The target is a bacteriocin immunity protein from Ligilactobacillus agilis.

Target sequence: MTKITEAEIMNEVYDLILNANVTQDERAILVNFKDRVTAKNFANELMGLAAGLRQLGIKNLAAQKKMSPETSAFYKKIA

Starting binder: PLTPEERREFERALRRYGRIYRRIRRLQREGRLTPEQDRRYTAAMGIIALAKQDPDVVSENDKRFLREVAEELERAA

The predicted pose of the binder on its target:
């Protein structure tokens, strides 16, 4: 088993939003997902979350910033 | 920690990813991509940007996707 459940995803999203190491840009992306997701749209919104984190990766690379270790580990689980 | 062989394989992958990244940026600057291609290739750029900062982030799904994009770019050359 290599995939995380929807419940586990939501638990980790809530944990990340509250985590002090998560950056403001990361938190904003996570909060937007949390506010939009429903049981009916979960797969589509999760794809959007992954896309948002990829976009942030591009932004961070240009600014010579790094994504937090916690958010990076989360991306690996959902991608 | 990575074995020496795993490290060399990863370094080769990073060089390949860098070439893909730069080629997509060039295509985007030239304005020749459809909106759908632009979104698709931006996703590839994002995966590569994340991998450069944290090599463990690239999933098997991401690797497969990057191979598909690389093949598409080869055909367009």
């Amino acid at each position: 088993m290599t995939k995380i459940t929807e419940a586990e995803i939501m638990n980790e999203v809530y944990d990340l939003i509250l985590n002090a190491n998560v950056t403001q840009d990361e938190r904003a992306i996570l909060v937007n997902f949390k506010d939009r997701v429903t049981a009916k749209n979960f797969a589509n919104e999760l794809m959007g979350l992954a896309a948002g984190l990829r976009q942030l990766g591009i932004k961070n690379l240009a600014a010579q910033k790094k994504m937090s270790p916690e958010t990076s580990a989360f991306y690996k689980k959902i991608a | 920690p990575l074995t020496p062989e795993e490290r060399r394989e990863f370094e080769r992958a990073l060089r390949r990813y860098g070439r893909i990244y730069r080629r997509i940026r060039r295509l985007q600057r030239e304005g020749r991509l459809t909106p759908e291609q632009d979104r698709r290739y931006t996703a590839a750029m994002g995966i590569i940007a994340l991998a450069k900062q944290d090599p463990d982030v690239v999933s098997e799904n991401d690797k497969r996707f990057l191979r598909e994009v690389a093949e598409e770019l080869e055909r367009a050359a």

All structures and outcomes here came from computation, not measurement.

Round 1, Y21T + D62E, was strongly disfavored by the calculation. The binder's Tyr21 had rested against target Leu61, while Asp62 had formed a salt bridge with target Arg54 and a hydrogen bond to Tyr75. The variant could not be placed reliably. Threonine has much less reach than tyrosine and glutamate more than aspartate, so either could have mattered.

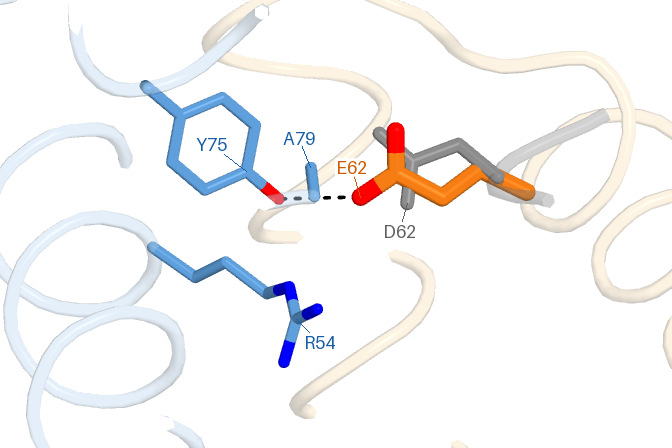
D62E near target Arg54, Tyr75 and Ala79, with the old side chain gray, the new one orange and target residues blue. Each close-up shows one of several predicted models, with close polar atoms joined by dashes; the description keeps to bonds found in a majority of the models.

In round 2, L50S + D56Q was predicted to weaken binding greatly. Binder Leu50, on helix 2, had nestled among target Arg54, Gly57, Met67 and Tyr75, and the backbone of loop residue Asp56 had hydrogen-bonded to target Lys76. No dependable complex emerged. Serine removed nonpolar bulk, and glutamine removed a negative charge near that lysine.

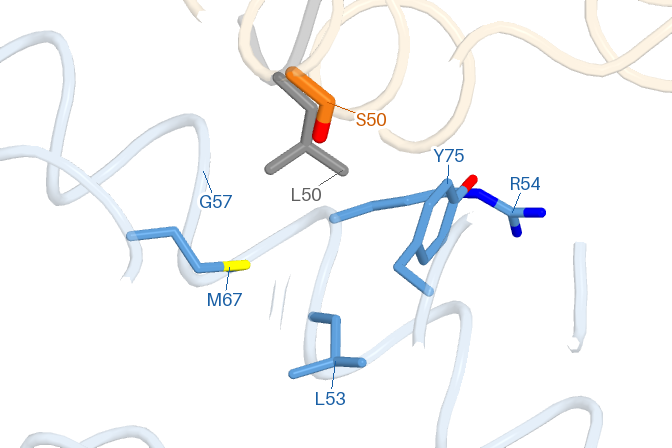
L50S overlaid on the earlier pose, with target Arg54, Gly57, Met67 and Tyr75.

Round 3's L50E + D62W came out far behind in the prediction. It put a charge in Leu50's largely nonpolar site and a bulky ring in place of the acid that had paired with target Arg54. Either might explain why the binding mode became uncertain.

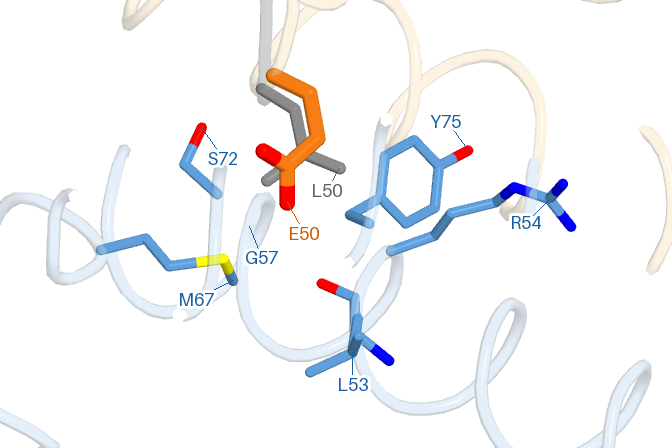
L50E overlaid on the earlier pose, with target Leu53, Arg54, Met67 and Tyr75.

For D62M alone, in round 4, the predicted effect was strongly negative, and the binder's position was unresolved. Methionine cannot reproduce the carboxylate's bonds to target Arg54 and Tyr75, suggesting that this spot on helix 3 needed a polar partner for them.

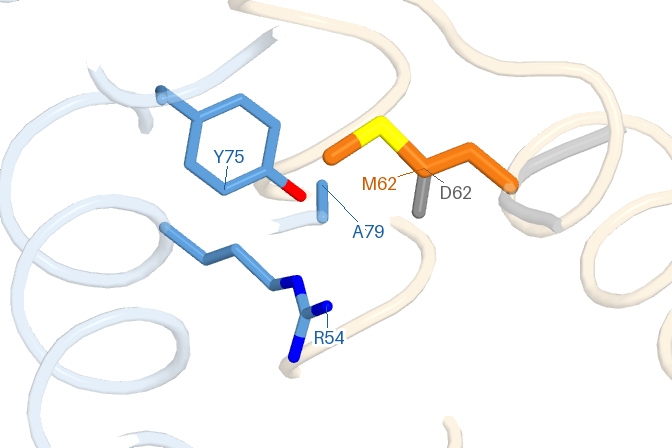
D62M overlaid on the earlier pose, with target Arg54, Tyr75 and Ala79.

Round 5 tested L50S by itself, and it was predicted to destabilize the complex severely. Again there was no trustworthy arrangement, so this replacement was enough to account for round 2. Serine was probably too small and polar to cover target Met67 and Tyr75 as leucine had.

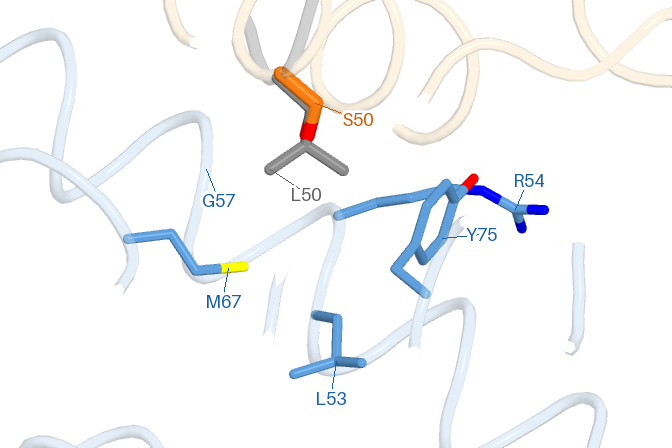
L50S overlaid on the earlier pose, with target Leu53, Gly57, Met67 and Tyr75.

The calculation heavily disfavored M45Y + Q53E in round 6. On binder helix 2, Met45 had leaned on target Ile58, and Gln53 had only grazed target Leu61, Lys65, Lys66 and Met67. A rigid ring may have fitted worse than flexible methionine, or the new charge may have been awkward despite the nearby lysines. With no reliable structure, the cause stayed open.

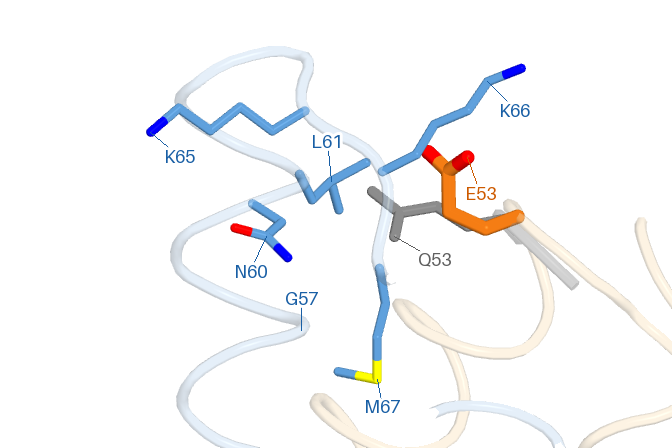
Q53E with target Leu61, Lys65, Lys66 and Met67.

In round 7, G46D + I47W fell far behind in the prediction. Binder Gly46 had sat just within reach of target Arg54 and Ile58, with Ile47 lying against Arg54. Both replacements added bulk where the helix approached the target, so crowding plausibly explained the failure to find a convincing fit.

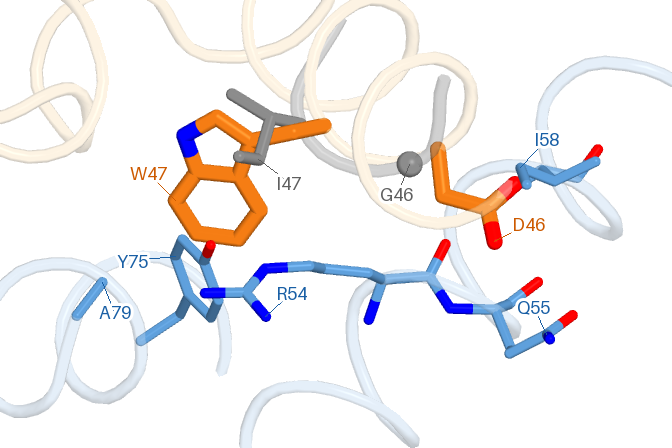
G46D and I47W overlaid on the earlier pose, with target Arg54, Gln55 and Ile58.

D54G + D62P, in round 8, was predicted to weaken binding sharply and gave no settled complex. The binder's Asp54 had only brushed target Ser72, but glycine could have loosened its loop. Proline removed the acid facing target Arg54 and Tyr75 and may also have distorted helix 3.

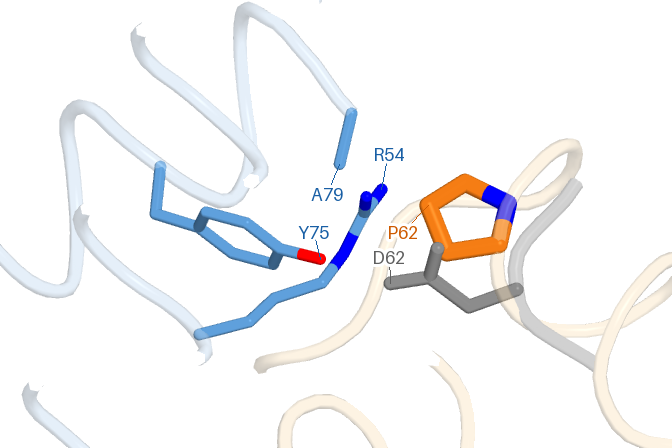
D62P overlaid on the earlier pose, with target Arg54, Tyr75 and Ala79.

Round 9 brought A49Q, with a strongly negative predicted effect. Binder Ala49 had tucked its methyl group against target Gly57, Ile58 and Leu61. The variant's placement was unreliable, probably because this snug, nonpolar site had no room for a long polar side chain.

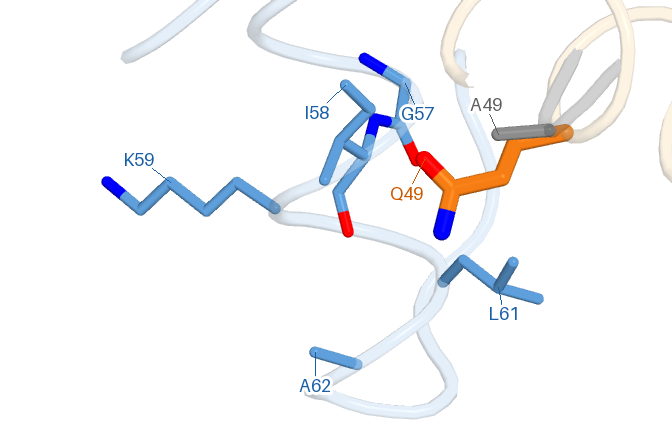
A49Q overlaid on the earlier pose, with target Gly57, Ile58 and Leu61.

In round 10, D62E alone was favored by the calculation and became the working design. Binder Glu62 kept the hydrogen bond to target Tyr75 but not the salt bridge to Arg54. Leu50 also lost touch with target Gly57, and Asp56 lost its backbone bond to target Lys76. These contacts did not explain the gain, though the longer acid may have reached Tyr75 more comfortably. The result also pointed to Y21T as the liability in round 1.

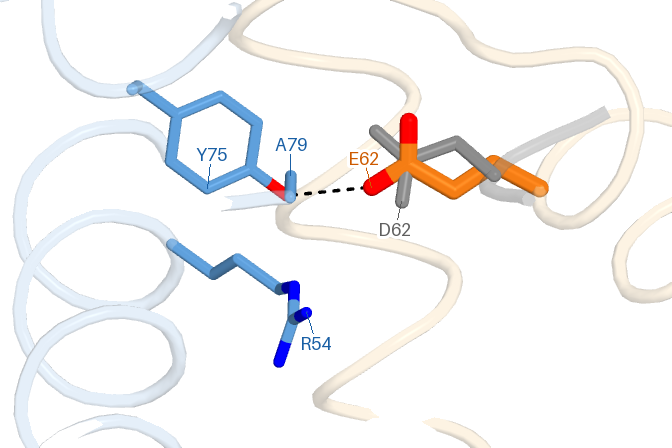
D62E with target Arg54, Tyr75 and Ala79.

Round 11's D56P + E62S was predicted to destabilize the complex greatly, leaving its geometry undetermined. Binder Asp56 had by then only skimmed target Lys76, but proline could have reshaped the loop. Serine was probably too short to take over Glu62's bond to target Tyr75.

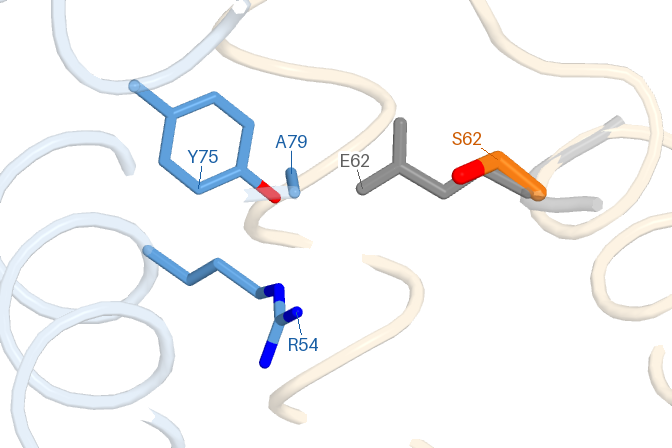
E62S overlaid on the earlier pose, with target Arg54, Tyr75 and Ala79.

F10R + L50F came out ahead in the prediction in round 12, and both were carried forward. Binder position 10, on helix 1, had no lasting contact with the target before or after. Phe50 kept leucine's contacts with target Arg54, Met67 and Tyr75 and also reached Leu53 and Ser72. Fuller packing by the ring was the likeliest explanation, although neither replacement was tested alone.

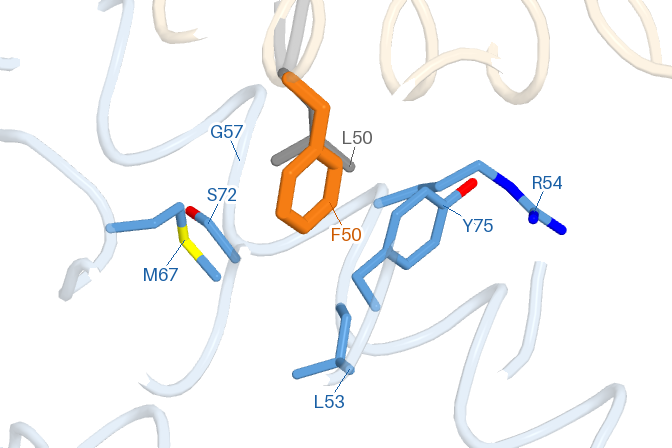
L50F with target Leu53, Arg54, Met67, Ser72 and Tyr75.

In round 13, V58P + A77Q was predicted to strengthen binding, and the pair joined the working design. Neither binder position touched the target consistently, before or after. Yet binder Asp54 gained a hydrogen bond to target Ser72, along with packing and a salt bridge to Lys76. Meanwhile Phe50 left target Arg54, and binder Val57 left target Tyr75. Proline may have stiffened the loop in a useful shape, but its share could not be separated from that of A77Q.

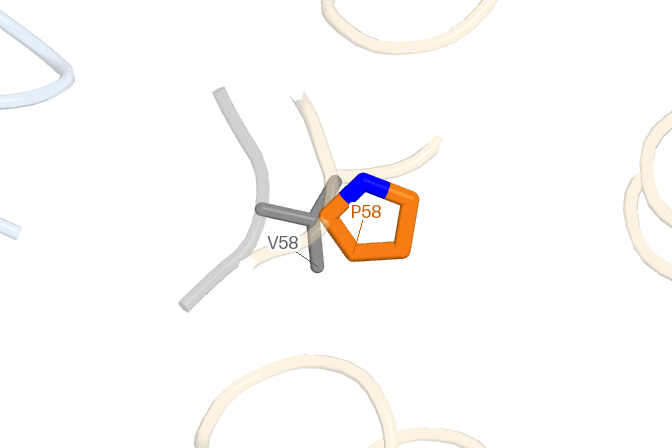
V58P, with no target residue close enough to be drawn.

The predicted effect of F50Y in round 14 was strongly negative. Binder Tyr50 kept the ring's contacts with target Leu53, Met67, Ser72 and Tyr75, and even added a hydrogen bond to the Leu53 backbone. The contacts alone did not account for the drop. Perhaps burying the hydroxyl cost more than that bond repaid.

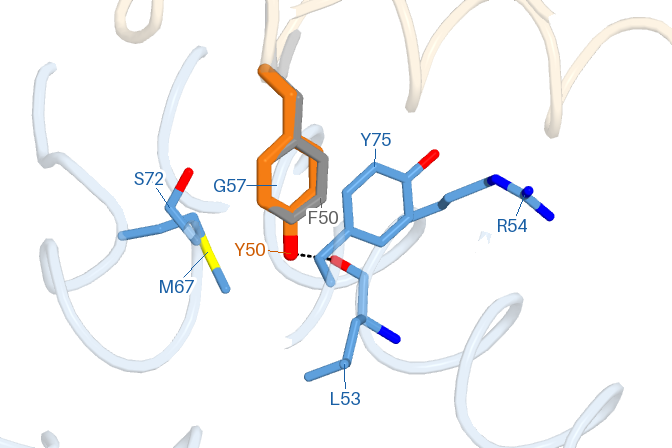
F50Y with target Leu53, Met67, Ser72 and Tyr75.

Round 15, F50R + E62K, was heavily disfavored by the calculation and yielded no credible docking arrangement. The binder lost both the ring in the nonpolar pocket and the acid bonded to target Tyr75. Its new positive charges, near target Arg54, could also have been repelled.

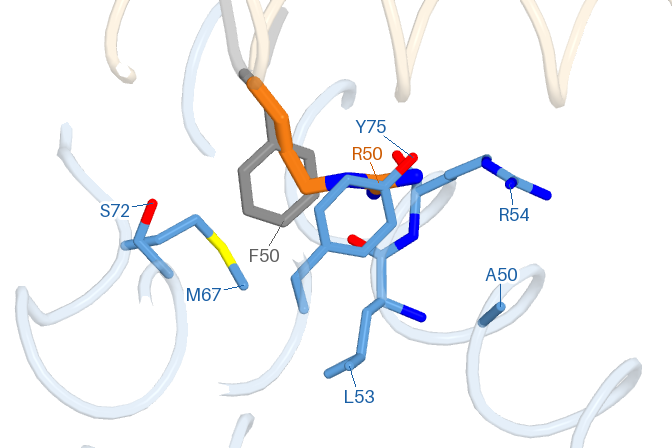
F50R overlaid on the earlier pose, with target Leu53, Arg54, Met67 and Tyr75.

With V57A in round 16, binding was predicted to weaken greatly. The binder's Val57 had lain against target Lys76, whereas alanine made no sustained contact, and binder Gln53 also lost its packing against target Lys66. Valine's branched side chain seemed to brace the loop against the target, with effects beyond its own site.

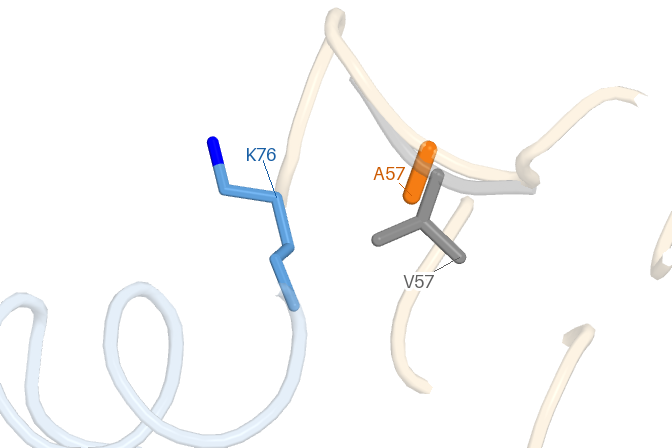
V57A with target Lys76.

In round 17, A43G + F50G landed far behind in the prediction, without a well-defined complex. Binder Ala43 had made only glancing contact with target Arg54, but Phe50 had filled the pocket lined by Leu53, Met67, Ser72 and Tyr75. Emptying that pocket was probably costly, and the glycines may also have loosened helix 2.

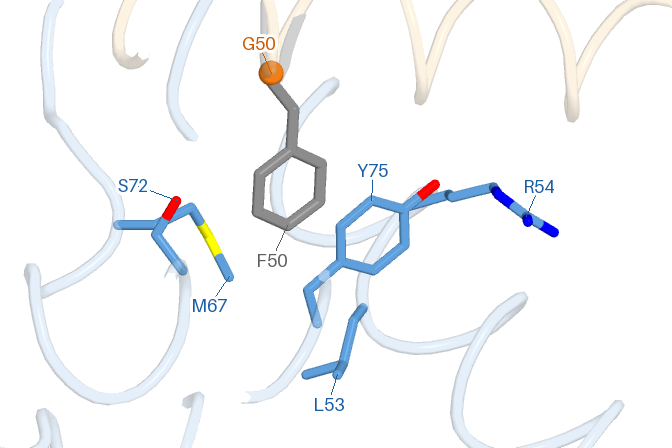
F50G overlaid on the earlier pose, with target Leu53, Met67, Ser72 and Tyr75.

The best design overall was the one from round 13, carrying F10R + L50F + V58P + D62E + A77Q. It came out far ahead of the starting binder in the prediction, with a confidently modelled interface.

Final binder: PLTPEERRERERALRRYGRIYRRIRRLQREGRLTPEQDRRYTAAMGIIAFAKQDPDVPSENEKRFLREVAEELERAQ

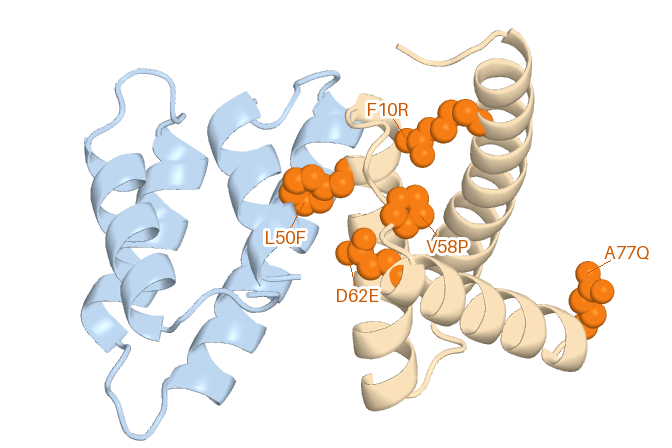
The whole final complex, with the target pale blue, the binder pale orange and side chains that differ from the start as orange spheres.

Against this target, the predictions favored a large nonpolar side chain at binder position 50, with phenylalanine filling the pocket of target Leu53, Met67, Ser72 and Tyr75. Around target Gly57, Ile58 and Leu61, they favored keeping a small Ala49 and the packing of binder Tyr21, with Met45 and Lys52 completing that patch. At binder position 62 they favored an acid able to hydrogen-bond to target Tyr75, glutamate over aspartate.

In the best model, the binder's loop gathered around target Lys76, with Asp54 and Asp56 forming salt bridges and Val57 supplying nonpolar bulk. Binder Asp54 also bonded to target Ser72, and Gln53 lay against target Lys66 and Met67, bonding to the latter's backbone. The predictions argued against shrinking binder positions 21 or 57, putting a long polar residue at 49, giving up the acid at 62, or placing a small or polar residue at 50, even one that added a hydrogen bond.